Client: My target is NusB, a transcription antitermination protein from a Chlamydiota bacterium. What is the site like for my 68-residue minibinder?

Target: MSLNQSKFREIVYHFLFARPDSTDEVELLVKSLMHFHKTTKKNVLDAFSRYEKILSQVGKIDEAIQKTSKEYDAERITKAEKVAIELCAYEMLYDAEIPEKVAIAEAIRLTKKYGSKEGAGYVNAIMDTLYHQREAVS

Starting binder: EELTEEKKKALERAEKAVERIEKRREEGEEDDDDEDEDELEKIMLFMFDKGRERVKKLFVEVFERYAQ

Here is the predicted structure of the unmutated complex.
Amino acid sequence: MSLNQSKFREIVYHFLFARPDSTDEVELLVKSLMHFHKTTKKNVLDAFSRYEKILSQVGKIDEAIQKTSKEYDAERITKAEKVAIELCAYEMLYDAEIPEKVAIAEAIRLTKKYGSKEGAGYVNAIMDTLYHQREAVS
Amino acid sequence: EELTEEKKKALERAEKAVERIEKRREEGEEDDDDEDEDELEKIMLFMFDKGRERVKKLFVEVFERYAQ
């Protein structure tokens, strides 16, 4: 049974949030995600593969996030917000199959789910800025 | 190094959420309220955020009971 895209992103979100750095940690998280989402190991490993692709670009994405967040001055980005932006900025900037409005909407949804409603406006502003400055992130 | 009070409280919350889910299943209730599942998901994020800690294995054991 295939996994819908929203659930798939949630699994990818968990990998990005955790940043597992050993085979044992990956195995524990894979098991937890299989049980929580009531899905197959294959589906979770596909999400892990997506996470690895995102991680390969995350340095560029984080640099852009940091530059953009300085424009908002006194606010510290939370981990929940940062991970949502990392995931969805990757899709917006590097995955031609994902429309930018879908990527922005998903960043907002993930922020509301794993962070707070208050952070969603901040995430929206950062994603919009990243989109309009997208040449600089390539 | 130290297992913090935060982690002990998180494990207690996970255990209680599983107990509530199990009780609802025993009573035959189908409940659209996802509050307990949402709580478990947030605890999972917290437990795996803290790096390589023995608590991750304990949380997995609690979560396996939920899946049963």

Consultant: It is mostly helical, with aromatic and aliphatic side chains among charged ones, and it faces binder helices 2 and 3. Every structure and outcome here is computed, not measured. Each variant is compared with the reference, the best design so far.

Client: What is your verdict on L45Y?

Consultant: Unfavourable; predicted binding goes down. In helix 2, binder Leu45 nestles against target Tyr13, His14, Phe17 and Tyr114. With tyrosine, no reliable binding arrangement emerges, so I can only infer that its larger, polar-tipped ring fits this aromatic patch poorly.

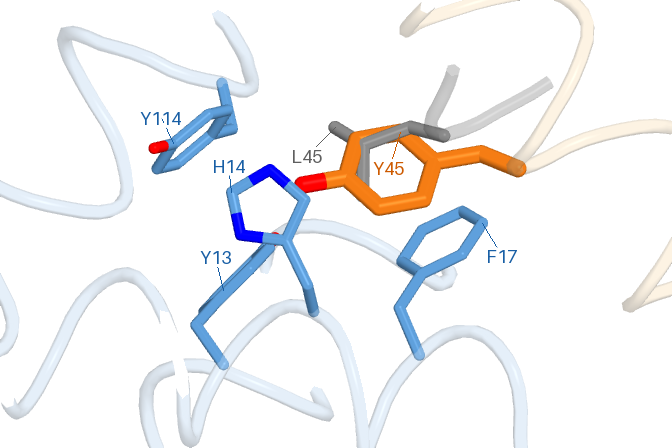
L45Y near target Tyr13, His14, Phe17 and Tyr114, with the old side chain gray, the new one orange and target residues blue. These views use one predicted model apiece and draw its polar contacts as dashes; the discussion ignores those that don't recur across predictions.

Client: What consequence does Y66E have?

Consultant: Predicted binding becomes weaker. Binder Tyr66, in helix 3, only grazes target His35 and Lys38, yet the glutamate variant cannot be placed with confidence. Such light contacts don't explain the loss.

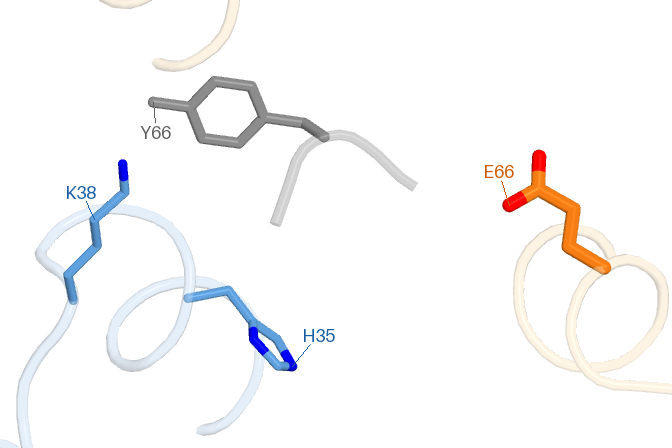
Y66E laid onto the earlier design's pose, beside target His35 and Lys38.

Client: Should I expect F63L to leave binding intact, or change it?

Consultant: Expect a large change for the better, making this the reference. In helix 3, binder Phe63 lies against target Ser32, His35 and Phe36; leucine keeps Ser32 and His35. Binder Leu40 now reaches target Phe36, binder Phe48 target Ser32, and binder Val60 target Lys31, though binder Asp49 stops packing against target Lys79. The smaller side chain may let the helices settle better.

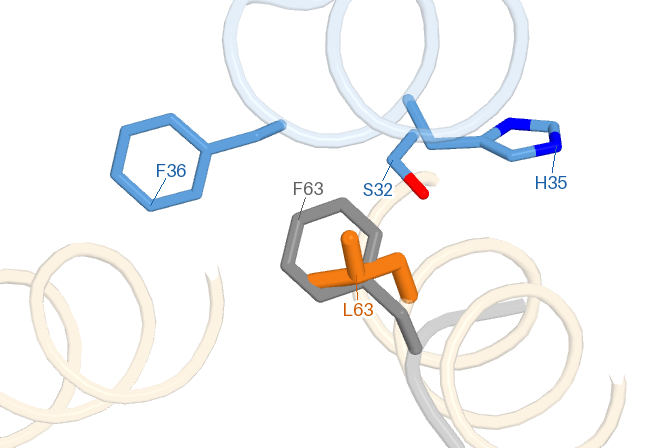
F63L with target Ser32, His35 and Phe36.

Client: Would ordering E41R give me a better binder?

Consultant: No, a worse one is predicted. Binder Glu41, in helix 2, sits near target Glu10, hydrogen-bonds to target His14 and Tyr114, and forms a salt bridge with target Lys113. Arginine still touches target Phe36 and Tyr114, but loses those bonds and brings positive charge beside the lysine, probably explaining the decline.

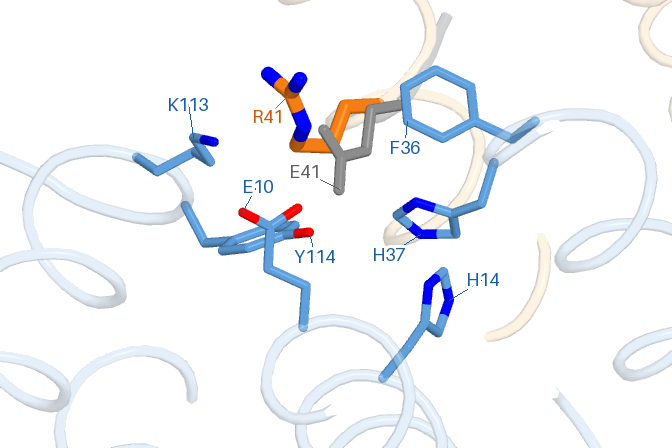
E41R with target Glu10, His14, Phe36, Lys113 and Tyr114.

Client: How would you judge L63F with Y66F?

Consultant: Very unfavourable; modelled binding drops sharply. Binder Phe63 regains target Phe36, while binder position 66, whose tyrosine rests on target Phe36 and Lys38 in the reference, loses steady contact. Undoing F63L plausibly contributes, but this variant doesn't separate the edits.

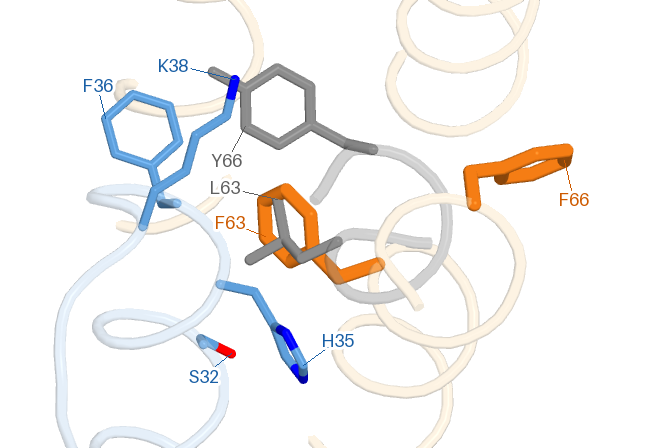
L63F and Y66F with target Ser32, His35, Phe36 and Lys38.

Client: What does F48I do to binding?

Consultant: It becomes much weaker in the prediction. Binder Phe48, in helix 2, covers target Leu28, Leu29 and Ser32. Isoleucine keeps Leu29 but otherwise meets target His14, Phe17 and Ala18, and binder Leu45 loses target Tyr13. A short, branched side chain apparently cannot replace the broad ring, although both are hydrophobic.

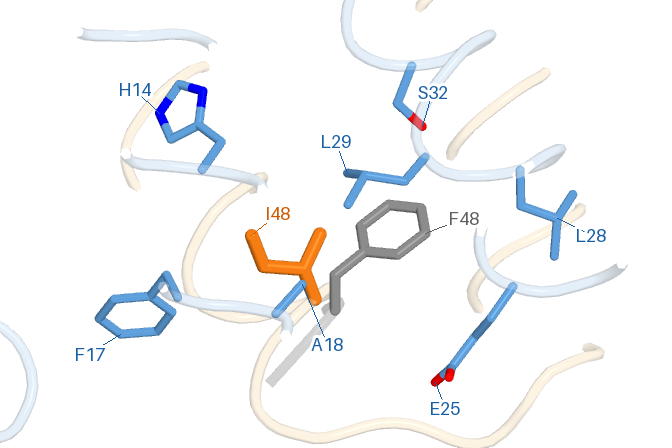
F48I with target His14, Phe17, Ala18, Leu28, Leu29 and Ser32.

Client: Would M44N change binding or leave it intact?

Consultant: Change it, for the worse, by prediction. Binder Met44, in helix 2, lies among target His14, Ser32, Leu33 and Phe36. Asparagine keeps His14 and hydrogen-bonds to Ser32, but gives up Leu33 and Phe36; binder Glu41 also loses its bond to target His14. The new bond seems a poor exchange for hydrophobic reach.

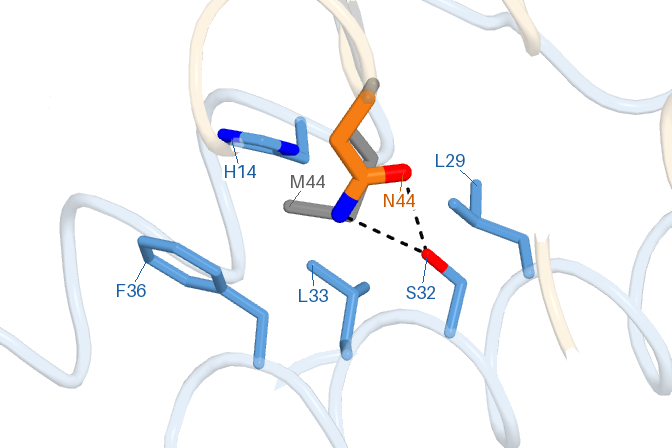
M44N with target His14, Ser32, Leu33 and Phe36.

Client: Would M44K be a better binder to order?

Consultant: No, it is predicted to be far worse. No dependable pose remains to compare with methionine's. Lysine has the length, but presumably carries a charge into the nonpolar surroundings of target Leu33 and Phe36, where shedding water is costly.

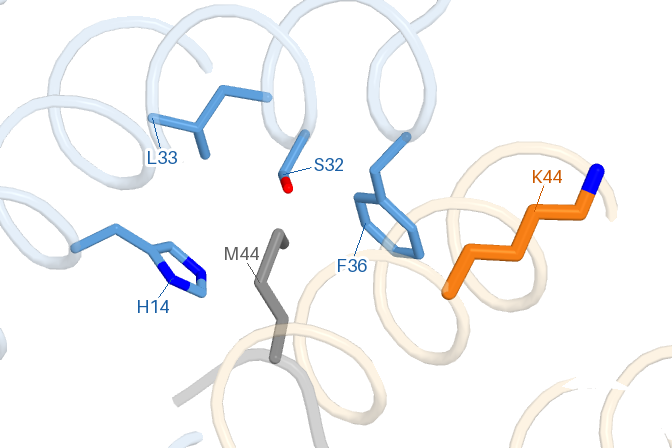
M44K laid onto the earlier design's pose, with target His14, Ser32, Leu33 and Phe36.

Client: What verdict does E41D get?

Consultant: Favourable; computed binding goes up, and this becomes the reference. Aspartate preserves the hydrogen bonds to target His14 and Tyr114 and the salt bridge to target Lys113. Binder Asp38 now pairs with that lysine too, and binder Leu63 reaches target Phe36. The shorter acid may allow a closer approach.

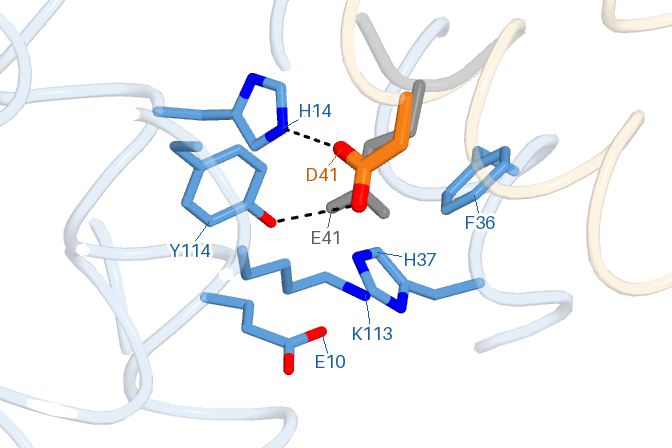
E41D with target Glu10, His14, Phe36, Lys113 and Tyr114.

Client: What follows from V60L?

Consultant: Predicted binding becomes stronger, so the edit joins the reference. In helix 3, binder Val60 touches target Leu28 and Lys31; leucine touches Lys31 and Ser32. Binder Lys56 also gains packing against target Glu25. The longer side chain probably fills this space better.

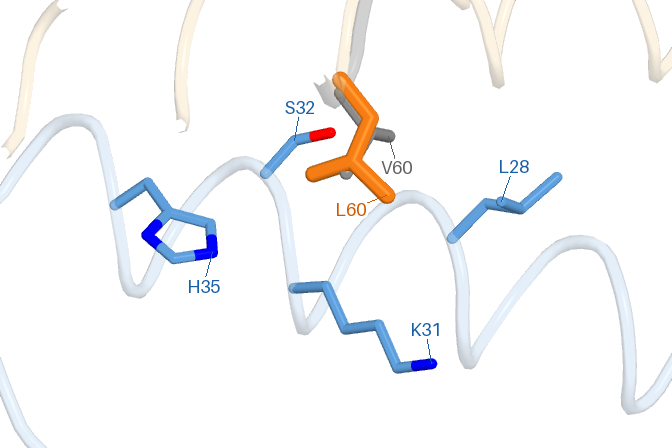
V60L with target Leu28, Lys31, Ser32 and His35.

Client: Should I expect any change from E53M?

Consultant: Expect binding to stay about the same, so the reference stands. Binder Glu53, in helix 3, touches target Leu28 near the like charges of target Asp24 and Glu25. Methionine removes that charge and packs against these residues, but binder Lys56 loses its packing with target Glu25. The effects may cancel.

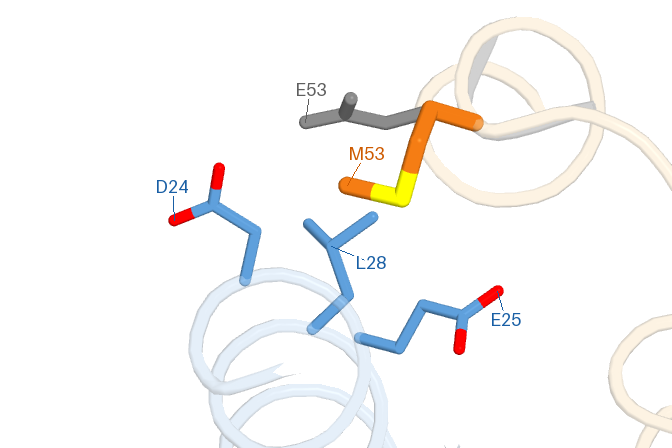
E53M with target Asp24, Glu25 and Leu28.

Client: Would ordering L63F with A67L improve my binder?

Consultant: No, predicted binding is far worse. In helix 3, binder position 63 still meets target Ser32 and Phe36, and position 67 target His35. However, binder Asp38, Leu40 and Tyr66 lose target Lys113, Phe36 and Lys38, respectively. Added bulk may prop the interface apart, though neither edit is isolated here.

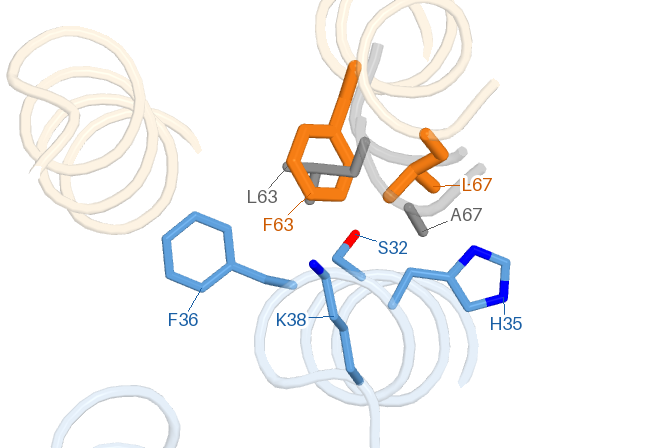
L63F and A67L with target Ser32, His35, Phe36 and Lys38.

Client: How do you rate F48T?

Consultant: Strongly unfavourable; predicted binding falls steeply, with no trustworthy placement. Small, polar threonine probably cannot cover target Leu28, Leu29 and Ser32 as binder Phe48 does. Like isoleucine, it lacks the ring.

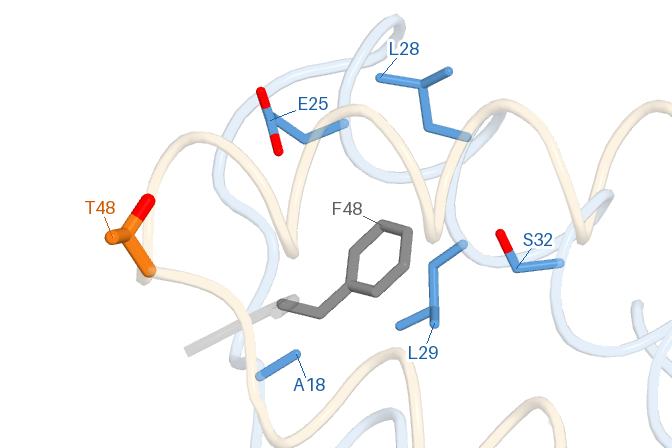
F48T laid onto the earlier design's pose, with target Leu28, Leu29 and Ser32.

Client: What effect does E64H have?

Consultant: Essentially none on modelled binding, and the edit isn't kept. At binder position 64 in helix 3, glutamate and histidine both lean on target His35, suggesting this contact doesn't need the negative charge.

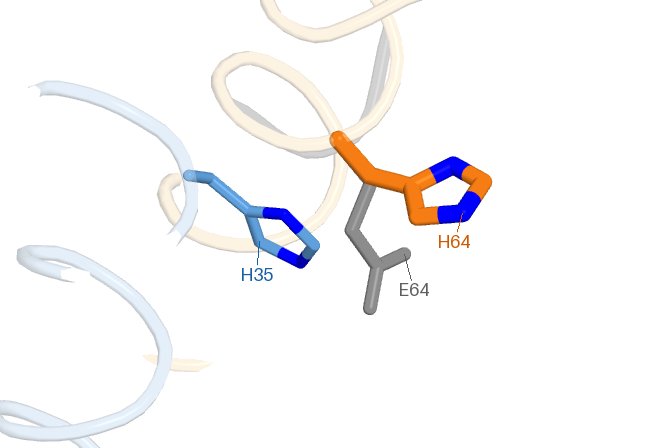
E64H with target His35.

Client: Do K7E and D34E together leave binding intact, or change it?

Consultant: They change predicted binding for the better, and both enter the reference. Binder positions 7, in helix 1, and 34, in helix 2, have no lasting target contact before or after. Target Leu28 exchanges binder Glu53 for binder Lys56. That doesn't clearly explain the gain, and neither edit can be credited alone.

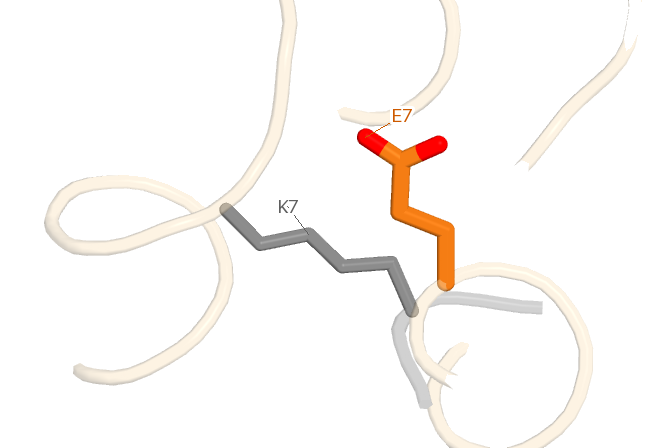
K7E, with no target residue close enough to be drawn.

Client: Would D41S give me a better binder than I have now?

Consultant: No, a far worse one is predicted. Serine keeps target Phe36 but loses binder Asp41's bonds to target His14, Tyr114 and Lys113. The binder shifts, its Met44 leaving target Ser32 and its Phe48 leaving target Leu28, while other contacts form. As with arginine, losing the acid seems to remove an anchor.

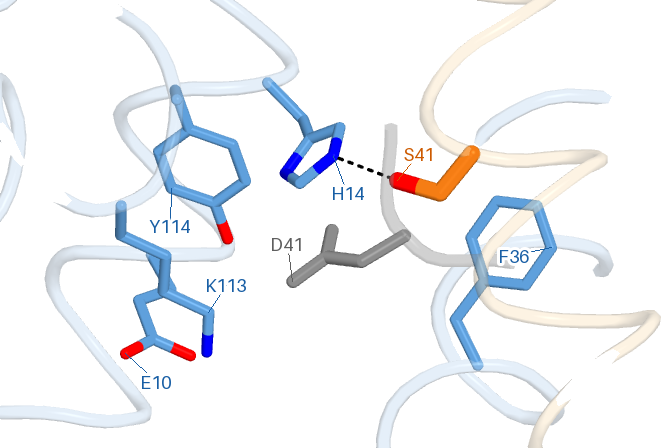
D41S with target Glu10, His14, Phe36, Lys113 and Tyr114.

Client: Which design is best overall?

Consultant: The one carrying K7E, D34E, E41D, V60L and F63L. Its predicted binding is far better than the starting binder's, with a confidently modelled interface.

Final binder: EELTEEEKKALERAEKAVERIEKRREEGEEDDDEEDEDELDKIMLFMFDKGRERVKKLFLEVLERYAQ

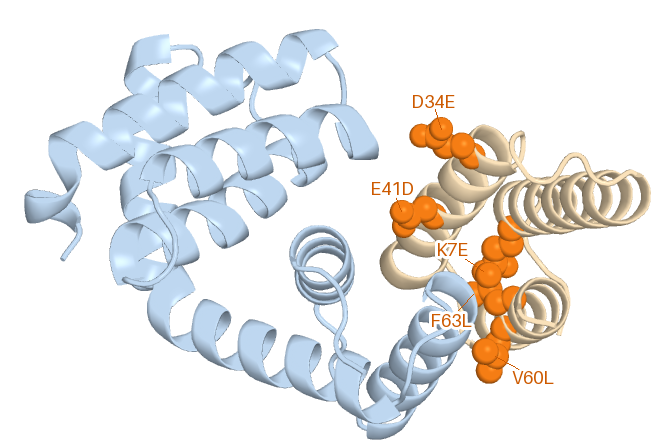
The whole final complex, with the target pale blue, the binder pale orange and side chains that differ from the start as orange spheres.

Client: So what does this target want from a binder?

Consultant: On binder helix 2, the predictions favour an acid at 41, preferably aspartate, to engage target His14, Tyr114 and Lys113. Beside it they favour hydrophobic side chains of particular shapes: binder Met44 reaching target Leu33 and Phe36, binder Leu45 in the aromatic patch, and binder Phe48 across target Leu28 and Leu29. On helix 3, they favour leucines at 60 and 63, around target Ser32, and keeping binder Tyr66; positions 53 and 64 look more tolerant.

They argue against arginine or serine at binder position 41, polar or charged residues at 44, tyrosine at 45, losing the ring at 48, phenylalanine at 63 and glutamate at 66.